Designing a minibinder against ribosome-binding factor A

The target is bacterial ribosome-binding factor A, which helps the small ribosomal subunit mature.

Target sequence: MKASSSRRAVRMGDQIMREVATLLVEEAQDPRLQLVTLSGVRMNANLRIAEIFYTVSGDAEHRRKVQTGLEKASGFLRSHIGRRLKLQFTPELRFVFDDFLEDVVYGKSNSND

Starting 66-residue binder: QPLETKFQAARRAAEQRGSGELIALVDEILAILAARPKVSSVADVVAWNDAFREGLRELRRVYEAQ

Predicted structure:
């Protein structure tokens, strides 16, 4: 059933996000990742991709470095998540900066209107 | 701590908009952020992230409705 399938995707996404948050606290070697706060997760329909939304303070240069650091850590994170959650197929982790707070502070007119 | 500054700015923007509902939601998130230094266990990290994500979801929903 679609509702049952949707709940499974939500539960799996939540489990993955919780493990990523834990691993970032416990194992991250890049101090820039200490400032990362996870704000959400979205699974694609076939459960092969987990989009992990995050926010971080700082300017655009800092955010770019954090994005690069998360991308470099994604293989390590994916491997640990697969073992800890005992997944037969571990989704690819994609990190997406959550720019919602910038919209609130600066207004929706940043949409080039 | 650095996120507190962002949400304090969001609170000021909500004040300028005159939205008591947005102000209340931002204050709720500020309280969640203030609790972060006390988070020490894996279970507490999970619970904290869940609370933060839910607060942001609600703030987004209300902000986008206005």

The site spans a target helix carrying R18 and V25, strands carrying T37, S39 and T55, and a helical stretch from F100 to Y106. The binder faces it with helices 1 and 3. All structures and outcomes here come from computation, and none from experiment. Each round mutates the incumbent, the best binder so far.

Round 1. Would P2T, N49M and L59I disrupt binding to the target? Prediction: No, binding looks undisturbed. In helix 3, M49 rests against target L38, which asparagine only grazed, and I59 keeps leucine's contact with target F100. T2, in the opening loop, loses a backbone hydrogen bond to target S57. Gain and loss may cancel, and the starting design stays.

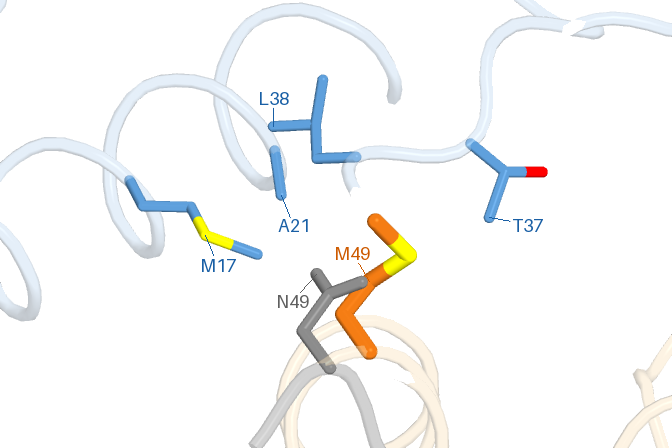
N49M near target A21 and L38, with the old side chain gray, the new one orange and target residues blue. Here and below, any dashes link polar atoms that lie close in one sampled model; some don't hold up in repeat predictions, and the text doesn't count them.

Round 2. Compare the F52Y, R60I variant with the incumbent: which binds more tightly? Prediction: The incumbent does. The variant cannot be placed reliably. In the incumbent's helix 3, F52 lies against target T37 and R60 forms a salt bridge with target D98. Isoleucine cannot form that bridge, though either mutation could be responsible.

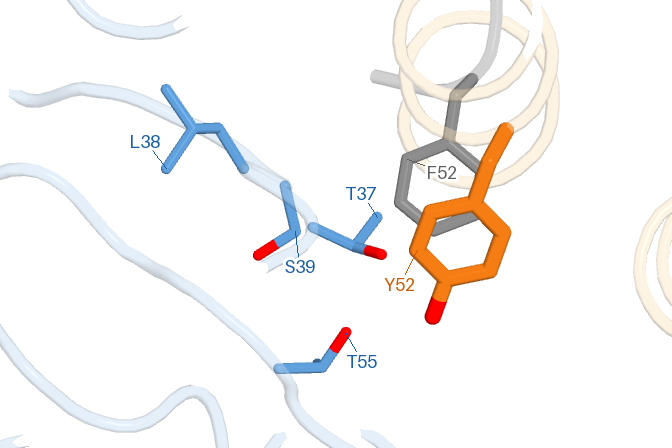
F52Y beside target T37, S39 and T55.

Round 3. Do K6R and D50E make the binder–target association less stable? Prediction: No, it becomes more stable, and both are kept. In helix 1, R6 retains lysine's contact with target L101 and salt bridge to E102, while its hydrogen bond moves from the V56 backbone to T55. E50 loses aspartate's bridge to target R18 in this model. Added contacts, binder A13 with target V104 and binder R53 with target L38, may help.

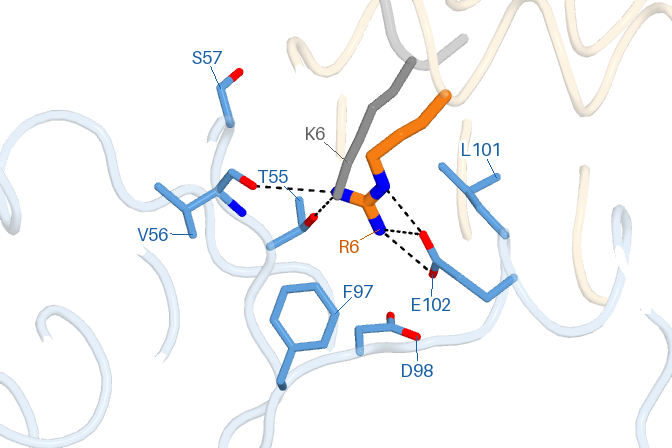
K6R among target T55, V56, L101 and E102.

Round 4. Would A9L, A10V and R57Q disrupt binding? Prediction: No, they greatly enhance it and all carry forward. In helix 1, L9 offers target V105 a larger side chain, and V10 extends alanine's contact with target V104 to L101 and V105. Q57 merely brushes target S39 and G40. Fuller coverage of the nonpolar patch probably explains the gain.

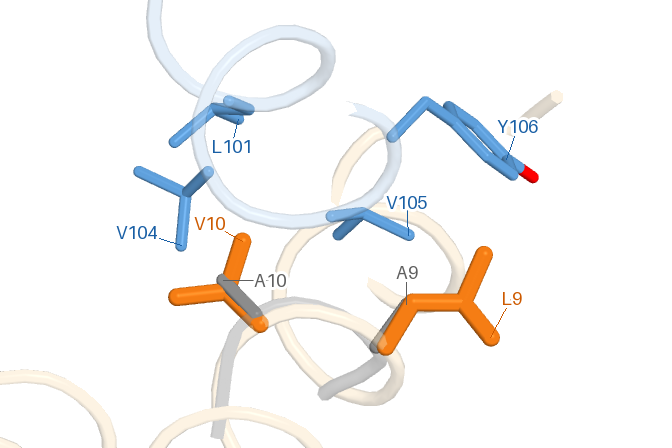
A9L and A10V facing target L101, V104 and V105.

Round 5. Which binds more tightly, the V10A, L56I variant or the incumbent? Prediction: The incumbent, by a wide margin. Alanine hardly reaches target L101, V104 and V105, and position 56 in helix 3 trades target F100 for S39. Binder R6 also loses its hydrogen bond to target T55. Both mutations give up hydrophobic contact, so both may contribute.

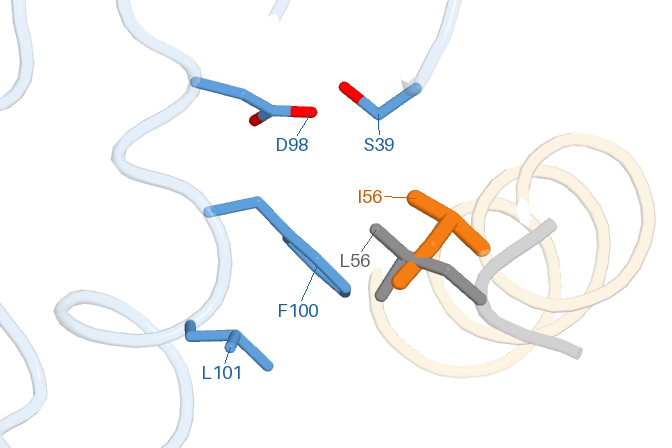
L56I near target S39 and F100.

Round 6. Do Q1S, P2L, R53H and Y63M make the association less stable? Prediction: Yes, much less, and no trustworthy pose emerges. In the incumbent's helix 3, R53 stretches across target M17, L38 and S39, while Y63 covers target F100 and V104. Losing arginine's reach or tyrosine's ring could matter, as could the changes in the opening loop.

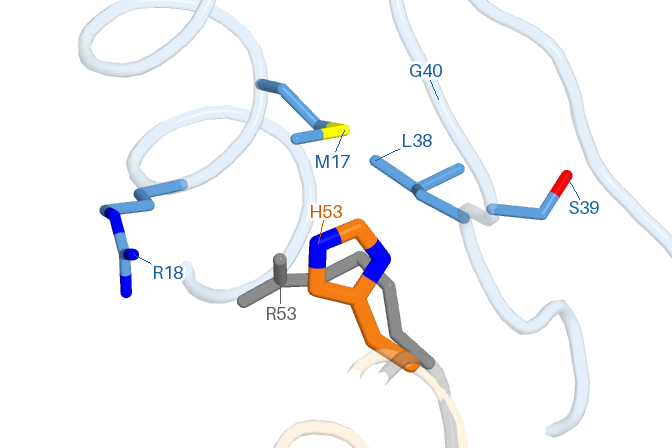
R53H overlaid on the incumbent's pose, near target M17, L38 and S39.

Round 7. Would R6M, V42I and R60Q disrupt binding? Prediction: No, it looks much the same, so the incumbent stays. The binder's salt bridges to target E102 and D98 disappear. However, M6 lies along target L101, E102 and V105, Q60 still meets F100, and I42 adds E26 to valine's contact with V25. Packing can apparently stand in for these charge pairs.

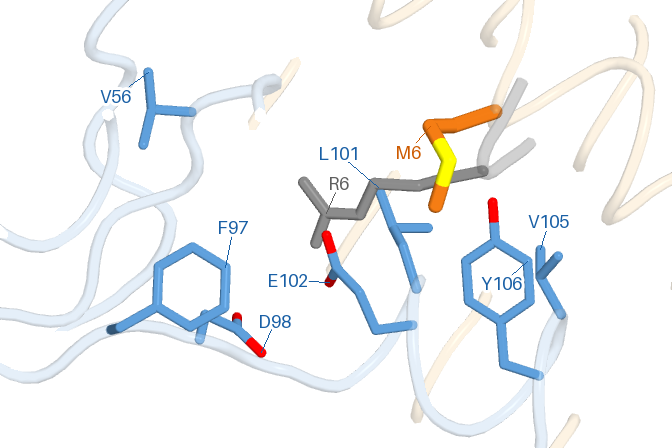
R6M alongside target L101, E102 and V105.

Round 8. Between the L9V, V42R, V46I, R60E variant and the incumbent, which binds more tightly? Prediction: The incumbent, by far. The variant's placement is uncertain. L9V shortens the side chain covering target V105, while V42R and V46I alter the helix 3 valines against target V25. R60E would set an acid beside target D98. Repulsion is plausible, but no single cause is isolated.

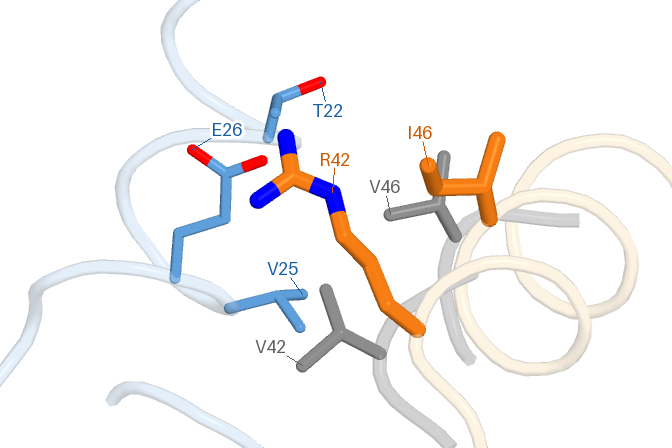
V42R and V46I superimposed on the incumbent's pose, by target T22, V25 and E26.

Round 9. Do V10A, E50D and F52Y make the association less stable? Prediction: Yes, it becomes less stable. Alanine again withdraws from the nonpolar patch, and D50 loses the salt bridge to target R18 that E50 makes in the current incumbent. Y52 keeps contact with target T37 and hydrogen-bonds to T55, but binder R6 loses its hold on target T55 and L101.

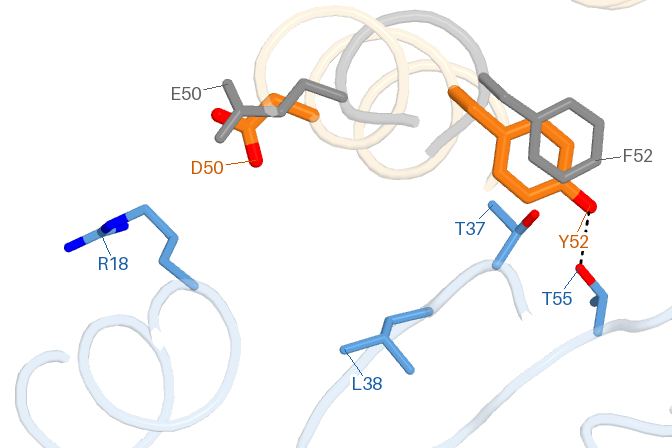
F52Y and E50D with target R18, T37 and T55.

Round 10. Would P2S, V10A and Q57D disrupt binding? Prediction: Yes, binding is weakened. Positions 2 and 57 make only glancing contact before and after, whereas A10 largely lets go of target L101, V104 and V105. Binder N49 gains a hydrogen bond to the target L38 backbone, yet the design still slips. Three setbacks sharing V10A suggest that valine's bulk matters.

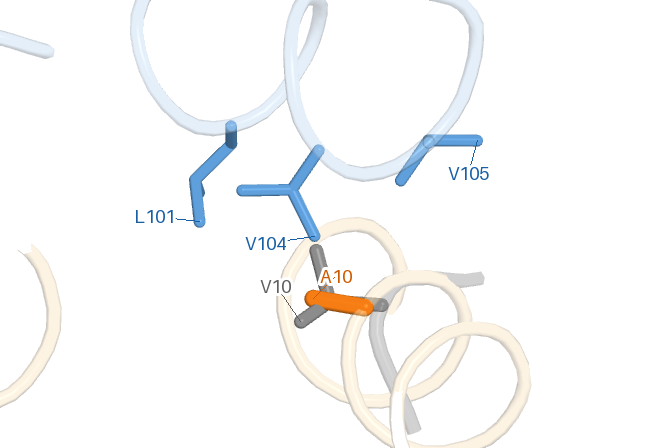
V10A opposite target L101, V104 and V105.

Round 11. Compare the Q1M, L59R variant with the incumbent: which binds more tightly? Prediction: The incumbent, and the gap is large. No dependable pose appears. Q1 bonds to target G58 through its backbone, which methionine could also do. L59R is the likelier cause, since it puts a charge where leucine meets the ring of target F100.

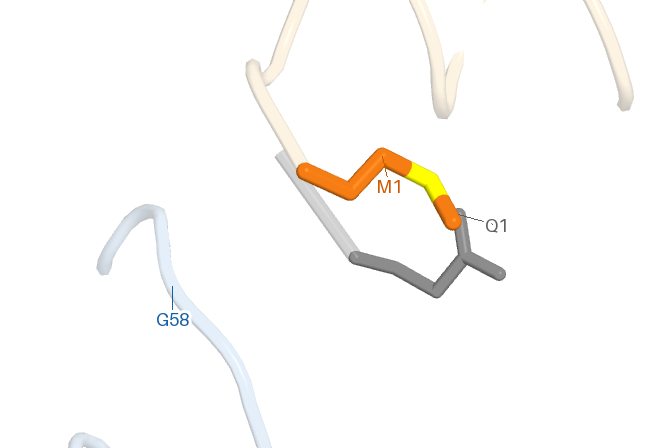
Q1M laid over the incumbent's pose, next to target G58.

Round 12. Do L3V, F7G, R53Y and L59Y make the association less stable? Prediction: Yes, markedly, and the binder finds no convincing position. The original side chains contact target T55 (from L3), L101 (from F7), M17, L38 and S39 (from R53), and F100 (from L59). Glycine removes a ring and may loosen helix 1, but the effects cannot be separated.

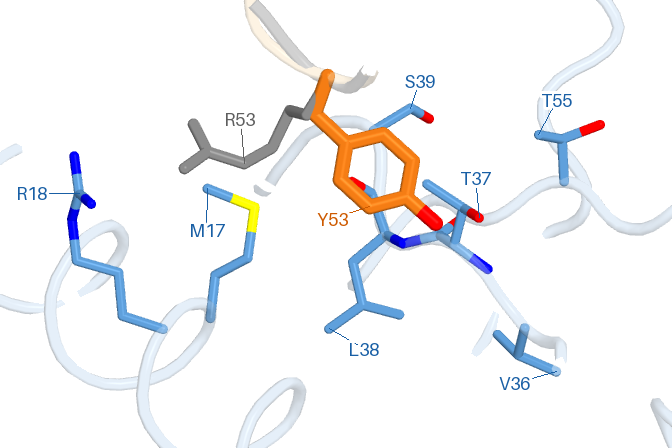
R53Y placed on the incumbent's pose, near target M17, L38 and S39.

Round 13. Would R6E, F52H and L59F disrupt binding? Prediction: No, binding looks comparable, and none is adopted. E6 gives up arginine's hydrogen bonds and its salt bridge to target E102. Meanwhile H52 hydrogen-bonds to target T37, and F59 reaches target V104 as well as F100. These gains may offset the loss; arginine at 6 appears dispensable.

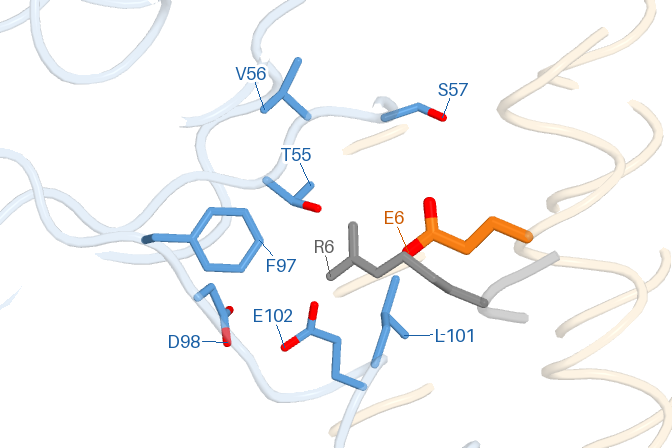
R6E near target S57, L101 and E102.

Round 14. Which binds more tightly, the L3F, V10I, N49R, F52M variant or the incumbent? Prediction: The incumbent, by a long way. The variant has no credible pose. Larger side chains could crowd the contacts of binder L3 with target T55 and binder V10 with the nonpolar patch. Adding a charge at 49 or removing the ring at 52, both near target T37, might also hurt.

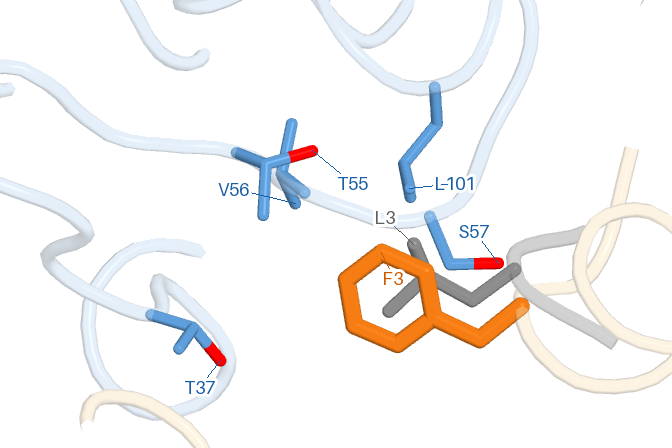
L3F beside target T37, T55 and S57.

Round 15. Does Q8E make the association less stable? Prediction: No, stability is about the same, and the incumbent stays. Neither residue at this helix 1 position makes lasting contact with the target, which probably explains why the added charge matters little.

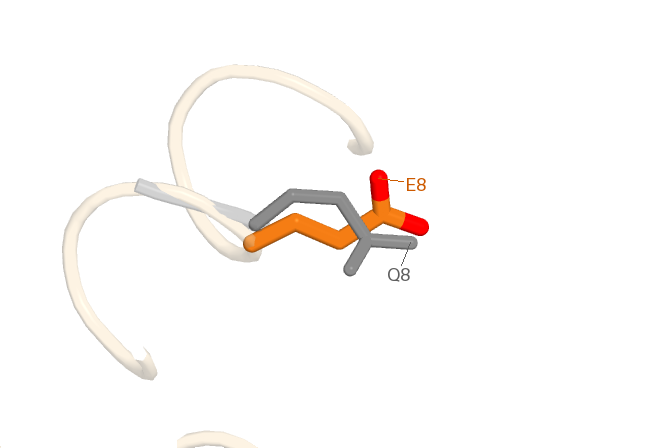
Q8E, with no target residue close enough to draw.

Round 16. Would L3N, F52Y and R60F disrupt binding? Prediction: Yes, severely, leaving the pose unresolved. Polar asparagine replaces the leucine against target T55, and F60 cannot pair with target D98. Since R60Q loses that bridge without evident harm in round 7, side-chain shape at 60 or the change at 3 may matter more.

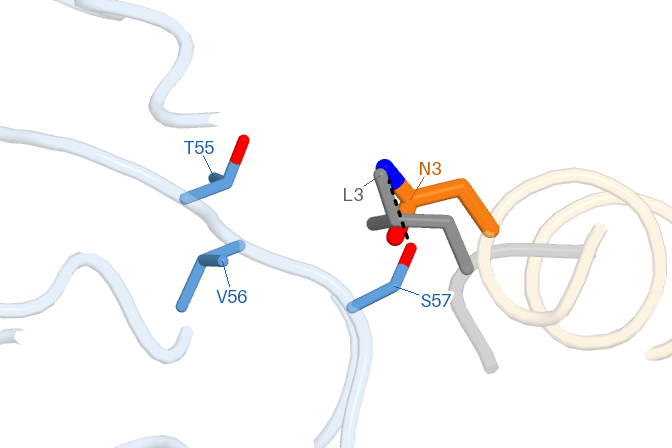
L3N near target T55, V56 and S57.

Round 17. Compare the L56H variant with the incumbent: which binds more tightly? Prediction: The L56H variant, which becomes the incumbent. Histidine keeps leucine's contact with target F100 and adds S39. Binder N49 also hydrogen-bonds to the target L38 backbone, and binder V46 meets target A21. This lone mutation earns the credit, perhaps because a flat, polar ring suits the border between serine and phenylalanine.

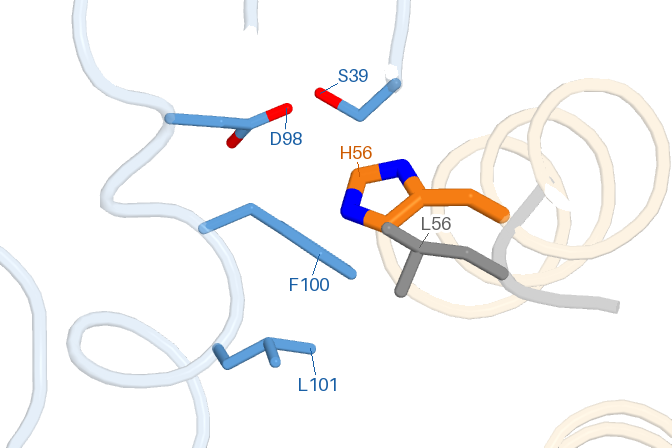
L56H among target S39, D98 and F100.

Round 18. Do P2T, F7Y, S19L and F52Y make the association less stable? Prediction: No, it becomes more stable, and all are kept. Y7 preserves contact with target L101, and Y52 keeps target T37 and S39 but leaves T55. T2 only skims the target, and L19, in a loop, stays clear. Elsewhere, binder R36 gains a hydrogen bond to target T37, while binder H56 leaves target F100. The mutated residues' own contacts do not explain the gain.

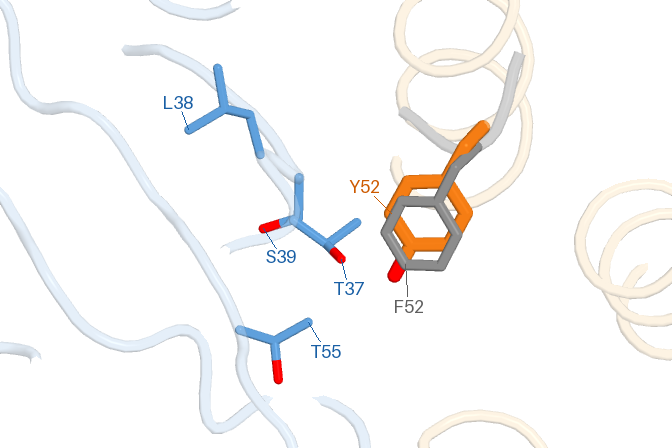
F52Y with target T37, L38, S39 and T55.

The round 18 design is the best overall, with a confidently modelled interface and predicted binding far better than the start.

Final sequence: QTLETRYQLVRRAAEQRGLGELIALVDEILAILAARPKVSSVADVVAWNEAYREGHQELRRVYEAQ

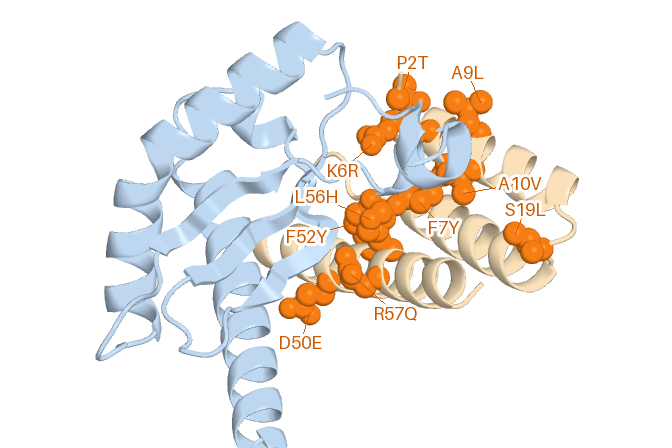
The final complex, target pale blue and binder pale orange, with side chains that differ from the start as orange spheres.

The predictions favor hydrophobic coverage of target F100, L101, V104 and V105. Helix 1 supplies a ring at 7, leucine at 9 and valine at 10, while helix 3 supplies a nonpolar residue at 59 and tyrosine at 63. Along the target's strands, they favor binder L3 against T37 and T55, a ring at 52, the long R53, and H56, which in the final model hydrogen-bonds to target D98. Binder V42 and V46 cover the target helix around T22. Salt bridges from binder R6, E50 and R60 accompany this packing, though those from 6 and 60 look replaceable.

The models argue most consistently against alanine at binder position 10. Replacing L3 or R53, or placing a charge at 59 or an acid at 60, also looks risky, although each is tested only alongside other mutations.